Engineer: The target is an HdeA/HdeB family protein from Pseudomonadota: MAMLFKAKRVWVVAFVLGLGHATASDVQARECTRLAFSVNDYGIEIPRRDSQRLLDAYIKEWTAERGITNYTVGKKEVSCELFLDFGFFDEHTCRAEAPVCW
The starting design is a 64-residue minibinder: QTELQKEMMKEMRKLKKMLGGKDYTVSAEPPDEEQKKLAKMSPIDRQMAMQLRGLQIAVKAAAA

Co-folded model of the target and the binder:
Amino acid sequence: MAMLFKAKRVWVVAFVLGLGHATASDVQARECTRLAFSVNDYGIEIPRRDSQRLLDAYIKEWTAERGITNYTVGKKEVSCELFLDFGFFDEHTCRAEAPVCW
Amino acid sequence: QTELQKEMMKEMRKLKKMLGGKDYTVSAEPPDEEQKKLAKMSPIDRQMAMQLRGLQIAVKAAAA
Repeated sequence: MAMLFKAKRVWVVAFVLGLGHATASDVQARECTRLAFSVNDYGIEIPRRDSQRLLDAYIKEWTAERGITNYTVGKKEVSCELFLDFGFFDEHTCRAEAPVCW
Repeated sequence: QTELQKEMMKEMRKLKKMLGGKDYTVSAEPPDEEQKKLAKMSPIDRQMAMQLRGLQIAVKAAAA
């Protein structure tokens, strides 16, 4: 079956840009994005752990889809909020996020 | 109300059932080309697309 997404073919151009600028005058400014993964689940421990684990999976997929193989992952930040609320049990939404640069 | 919304909701229900009814969402900032396409969508469609991608990643991770 034909490949659905030709967007991967654009990735090569971004890599070349970093090489030229490094020799010009300034420190090469890397491209960065902040990736995040949120999980809603019972309690807090499960969504806190799962958000971090799935953020790792998301970073892997996100970078692979774009042909980014040489990247760095910065400090993960995790925050949880009480989602609700039924009085006798609780659910939290936990969000893990990290900067990814290449 | 759009056909795109109906299609995404159908897939989200399928994947959510596989994951025990939990909700997952992704985001990326600043926008790249993919995020720019999402930004042109209505806010509701964008939120659904981001939830769908989170579900897809979660299903793939569980199968591994």
How does it sit?

Analyst: All structures and outcomes here are computed predictions, with nothing measured at the bench. The binder's strand pairs with a target strand through backbone hydrogen bonds to Ala36, Ser38 and Asn40. Binder Tyr24, Val26, Ile57 and Ala58 cover a hydrophobic patch around target Phe37, Leu54 and Tyr58, with salt bridges on either side.

Engineer: What does G54F do in the binder's third helix?

Analyst: It ranks far worse. Binder Gly54 only grazes target Phe37, and with phenylalanine there the binder cannot be placed reliably. The helix probably lies too close to the target to admit a ring.

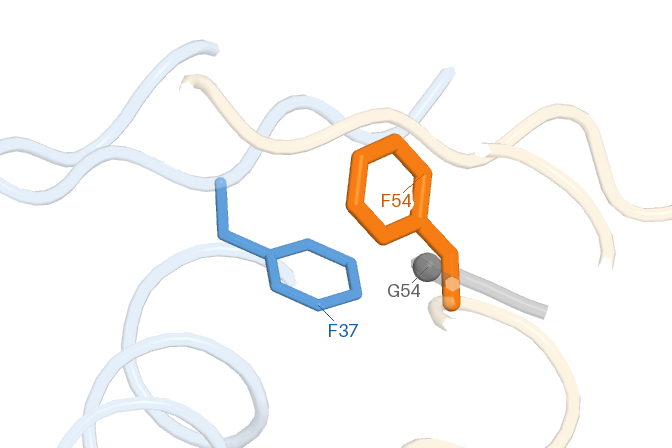
G54F beside target Phe37, with the old residue gray, the new one orange and target residues blue. The close-ups each come from a single predicted structure, whose polar contacts are dashed; the description keeps to bonds found in a majority of the models.

Engineer: And K22H+P30S, in the loops flanking the strand?

Analyst: The ranking is essentially unchanged. Binder His22 replaces lysine's salt bridge to target Asp41 with a hydrogen bond. Binder Ser30 keeps proline's contact with target Thr33, adds a backbone hydrogen bond there and reaches target Trp62. Gains and losses may cancel, and neither substitution is kept.

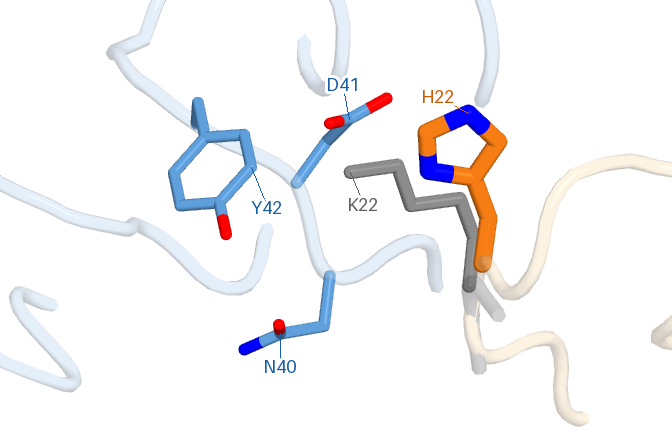
K22H near target Asn40, Asp41 and Tyr42.

Engineer: What about P30Y?

Analyst: It is predicted to bind far more tightly and becomes the baseline. Where proline touched only target Thr33, binder Tyr30 also lies against target Glu31, Trp62 and Trp102 and hydrogen-bonds to Glu31. Binder Ala28 gains contact with that same Trp62. Tyrosine plausibly suits this site by offering both a broad ring for the tryptophans and a polar tip.

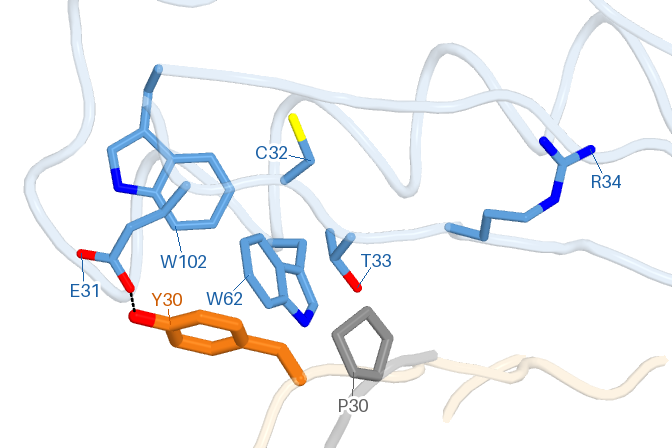
P30Y among target Glu31, Thr33, Trp62 and Trp102.

Engineer: How does D23S fare, at the start of the strand?

Analyst: It ranks about level with the baseline and is set aside. Either residue bonds to target Asn40 backbone to backbone, which may be why the side chain matters little.

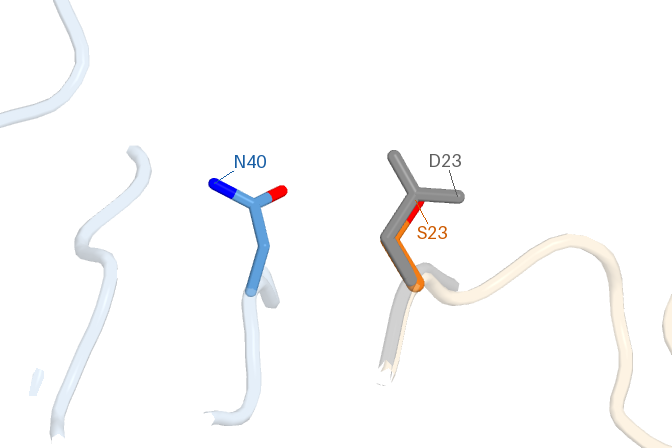
D23S opposite target Asn40.

Engineer: And D23S+Y24A?

Analyst: The pair ranks better and is carried forward. Binder Ala24 keeps target Phe37 but gives up tyrosine's contacts with Val39 and Leu54. Meanwhile, binder Lys22 settles against target Val39 and gains a salt bridge to Asp50. Since D23S alone was neutral, Y24A is the likely cause, perhaps by making room for the lysine.

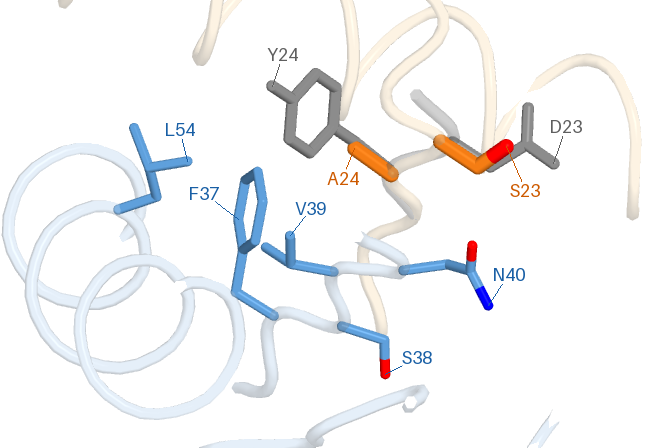
D23S+Y24A beside target Phe37, Val39, Asn40 and Leu54.

Engineer: What comes of Y30H+I57V?

Analyst: Predicted binding is weaker, so the baseline stays. Binder His30 still meets both target tryptophans but loses tyrosine's packing and hydrogen bond with Glu31. In the third helix, binder Val57 keeps target Phe37 and Tyr58 and adds target Ala57. The lost Glu31 contacts are a plausible cost, though this trial cannot separate the substitutions.

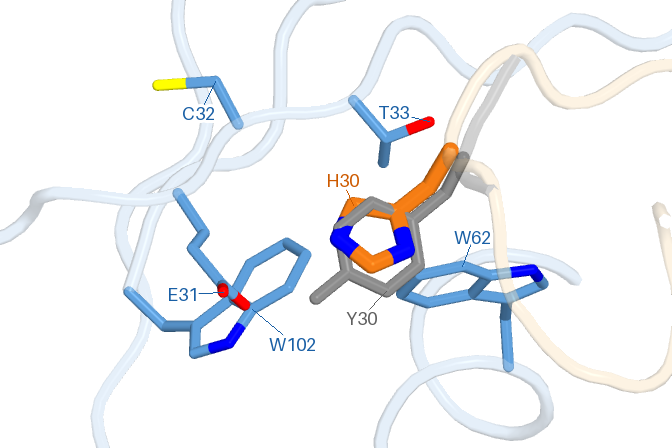
Y30H with target Glu31, Thr33, Trp62 and Trp102.

Engineer: What about Y30G by itself?

Analyst: That ranks worse. Glycine holds none of tyrosine's contacts, and binder Ala28 comes away from target Trp62. This suggests that the ring anchors the loop and helps seat the neighbouring strand.

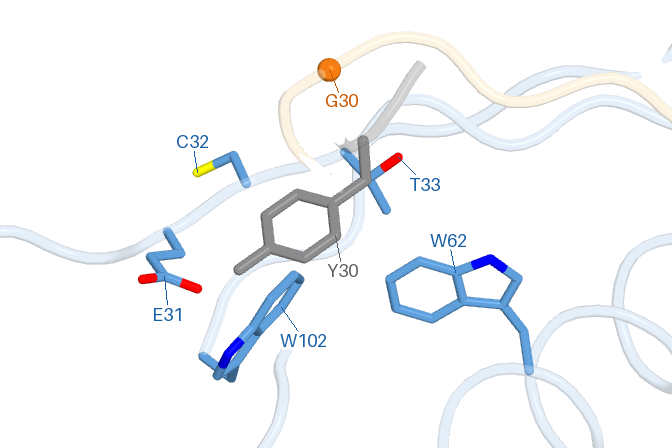
Y30G beside target Glu31, Thr33, Trp62 and Trp102.

Engineer: How does M12I+T25S+Q56K+I57V compare?

Analyst: It is predicted to bind more tightly, and all four substitutions enter the baseline. Binder positions 12 and 56 have no lasting target contact before or after, and Ser25 preserves the backbone bond to target Ser38. Binder Val57 adds target Ala57, while binder Arg53 now rests on target Tyr58. The smaller valine may let the helix sit more snugly, but no substitution can be credited alone.

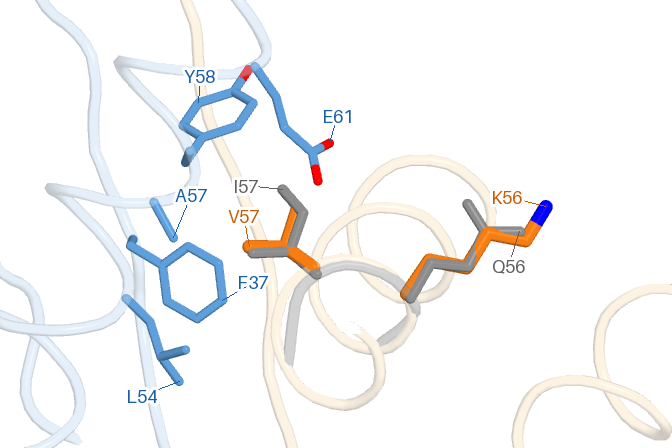
Q56K+I57V near target Phe37, Ala57, Tyr58 and Glu61.

Engineer: What does A24L do on the strand?

Analyst: The design ranks worse. Leucine adds target Val39 to alanine's contact with Phe37, but binder Lys22 loses its own hold on Val39, and binder Lys60 loses its salt bridge to target Glu61. As with tyrosine here, extra bulk seems to compete with the binder's Lys22.

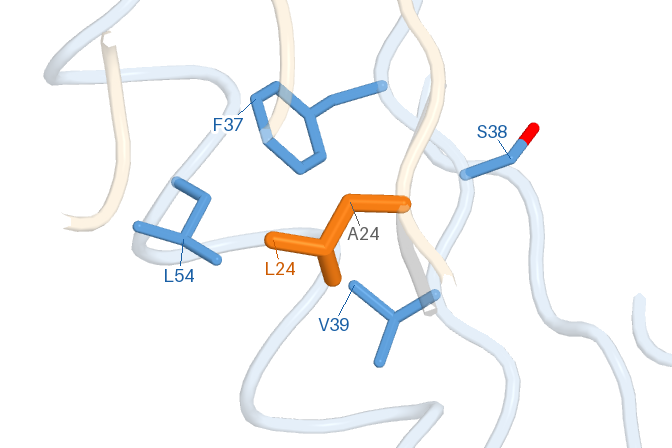
A24L facing target Phe37, Val39 and Leu54.

Engineer: And K22R+S23D+Y30F+A62K?

Analyst: That is predicted to bind far more weakly. Binder Arg22 keeps target Asp41 but loses Val39 and Asp50. Binder Phe30, lacking the hydroxyl, touches target Cys32 and Thr33 and leaves Glu31 and the tryptophans. Binder Asp23 retains its backbone bond, and position 62 stays off the interface. Two conservative-looking substitutions thus shed contacts at both ends of the strand, though their shares of the damage are unknown.

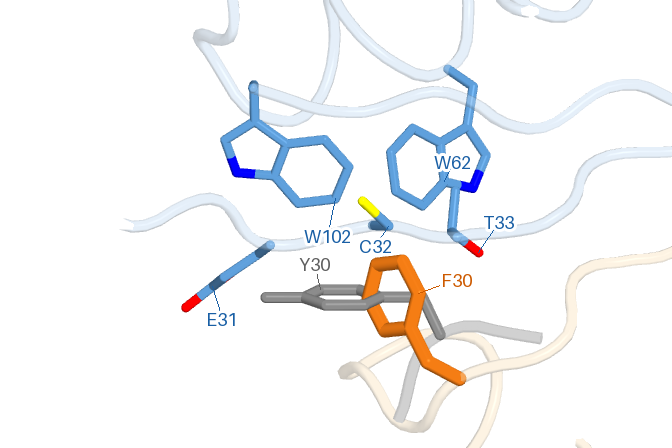
Y30F with target Glu31, Cys32, Thr33, Trp62 and Trp102.

Engineer: What happens with K22A+S23M+A24H+E29D?

Analyst: It ranks far worse. Binder Ala22 cannot make lysine's salt bridges, and the strand slips two residues along its partner: binder Ser25 pairs with target Asn40 instead of Ser38. Binder position 29 moves from target Arg34 to Ala36 and forms a salt bridge with Arg95. The new contacts apparently do not make up for the original alignment.

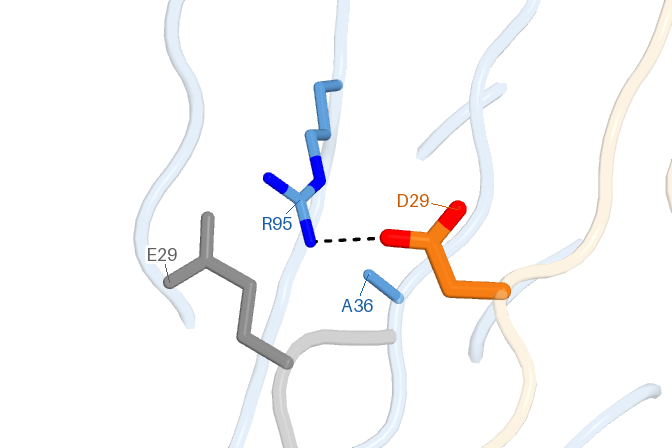
E29D near target Ala36 and Arg95, with the old binder laid onto the new pose.

Engineer: What about V57Y?

Analyst: Much weaker binding is predicted. Binder Tyr57 keeps target Phe37 and Tyr58 and hydrogen-bonds to Glu61, but loses target Ala57. The binder shifts, and its Ala58 parts from target Leu54. The ring is probably too large for this closely packed helix face.

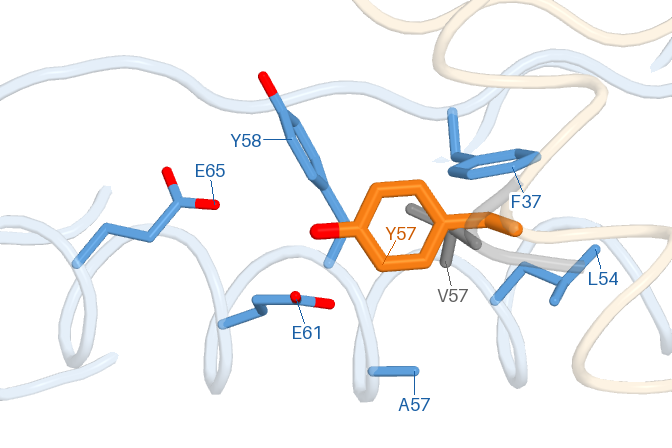
V57Y among target Phe37, Leu54, Ala57, Tyr58 and Glu61.

Engineer: How about S25R+V26L+S27T+Y30V?

Analyst: This trial ranks worse. The strand slides again, pairing binder Arg25 with target Asn40 and binder Thr27 with target Ser38. Binder Leu26 trades target Tyr58 for Val39 and Leu54, binder Val30 merely brushes that Tyr58, and binder Lys22 loses target Asp41. Removing the tyrosine anchor may permit the slide, but the strand substitutions could also drive it.

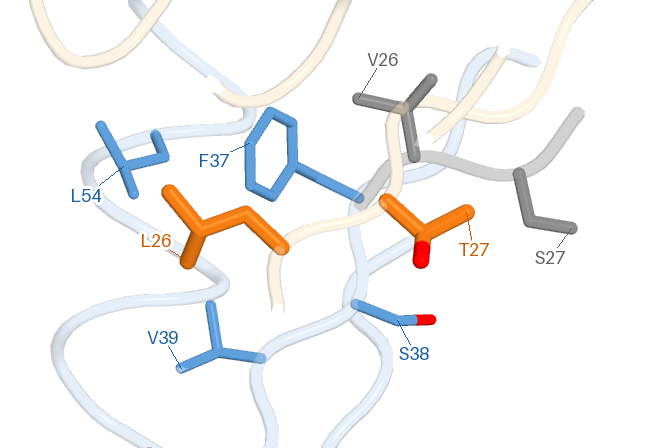
V26L+S27T by target Phe37, Ser38, Val39 and Leu54, with the old binder laid onto the new pose.

Engineer: And S25K+S27A+A28F+Y30I?

Analyst: It ranks far below the baseline. The binder adopts a different pose, in which its positions 25 and 27 abandon backbone pairing and lie against target Phe37. Binder Phe28 and Ile30 pair with target Ala36 and Arg34 instead, and tyrosine's tryptophan contacts vanish. The altered side-chain pattern may favor another strand alignment.

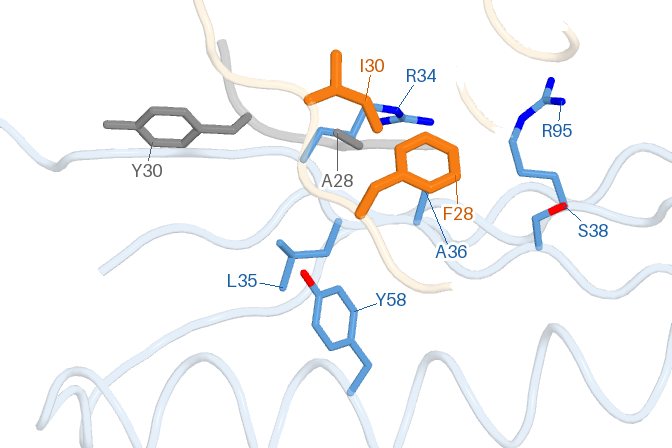
A28F+Y30I near target Arg34, Leu35 and Ala36, with the old binder laid onto the new pose.

Engineer: What does A58L do in the third helix?

Analyst: It is expected to bind more weakly. Leucine touches target Leu54 just as alanine did, while binder Val57 loses target Ala57 and binder Lys22 loses target Val39. The added bulk finds no new partner and seems to disturb its neighbours.

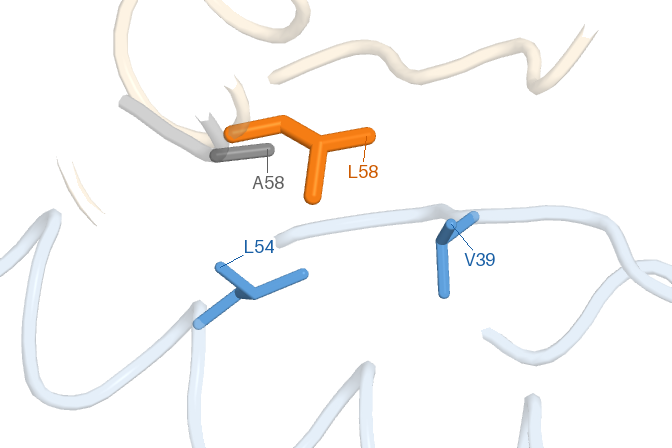
A58L beside target Val39 and Leu54.

Engineer: What about S25T+E34P+R53K+A58D?

Analyst: It ranks far worse, with no dependable pose to read contacts from. In the baseline, binder Glu34 forms a salt bridge with target Arg66, binder Arg53 with target Glu61 and Glu65, and binder Ala58 meets target Leu54. Proline could disrupt the second helix, and aspartate would put charge against a hydrophobic surface, but both explanations are inferences.

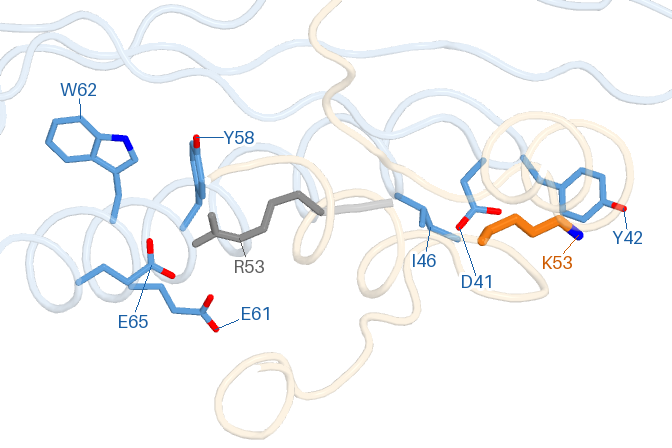
R53K near target Tyr58, Glu61 and Glu65, with the variant laid onto the baseline's pose.

Engineer: How does M18K+S27A+Y30I+V57A fare?

Analyst: This too ranks far worse, and its placement is uncertain. It removes binder Tyr30's ring and trims binder Val57, which covered target Phe37, Ala57 and Tyr58, so two packing sites may suffer together. Binder Ser27 paired through its backbone and Met18 had no stable target contact, though neither can be ruled out.

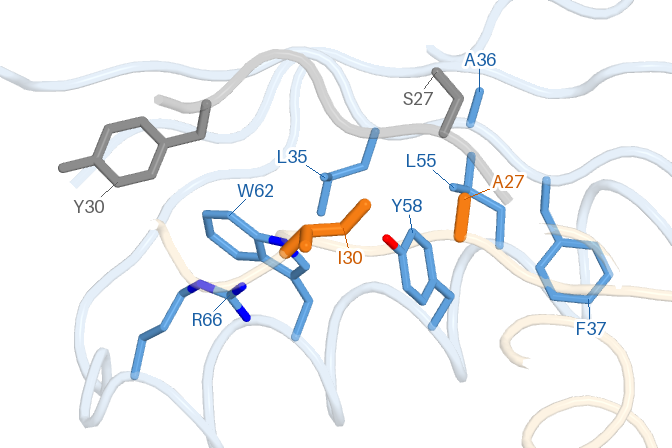
S27A+Y30I near target Ala36, Phe37, Tyr58 and Trp62, with the variant laid onto the baseline's pose.

Engineer: And S23A+E29R+A58K+K60R?

Analyst: The prediction is far weaker binding. The binder sits differently, and its Ala23 loses the backbone bond to target Asn40. Binder Arg29 pairs with target Ala36 rather than Arg34, near the like charge of target Arg95. Binder Lys58 and Arg60 still meet target Leu54 and Glu61, respectively. Repulsion and a charge beside leucine may both contribute.

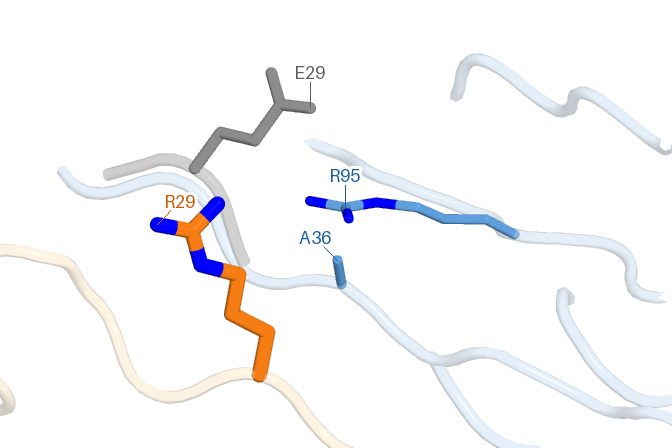
E29R by target Ala36 and Arg95, with the old binder laid onto the new pose.

Engineer: Which design comes out best overall?

Analyst: The one carrying M12I+D23S+Y24A+T25S+P30Y+Q56K+I57V, which ranks far better than the start and has a confidently predicted interface: QTELQKEMMKEIRKLKKMLGGKSASVSAEYPDEEQKKLAKMSPIDRQMAMQLRGLKVAVKAAAA

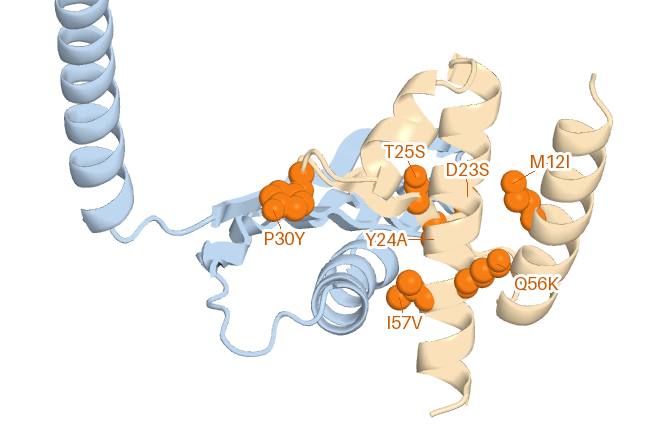
The final complex, with the target pale blue, the binder pale orange and side chains that differ from the start as orange spheres.

Engineer: So what does this target want from a binder?

Analyst: The predictions favor backbone pairing of binder positions 23, 25, 27 and 29 with target Asn40, Ser38, Ala36 and Arg34. At one end they favor binder Tyr30, the clearest single gain, against target Glu31, Trp62 and Trp102. At the other, a small binder Ala24 appears to let Lys22 reach both target Asp41 and Asp50.

Over target Phe37, Leu54 and Tyr58, the favored binder residues are compact: Val26, Gly54, Val57 and Ala58. Around them, binder Arg53 and Lys60 meet target glutamates, and binder Asp32 and Glu34 meet target Arg66, although no trial isolates those pairs. The predictions disfavor bulk at binder positions 24, 54, 57 and 58, replacing Tyr30, and combinations that put charge at position 58 or pull the strand out of register.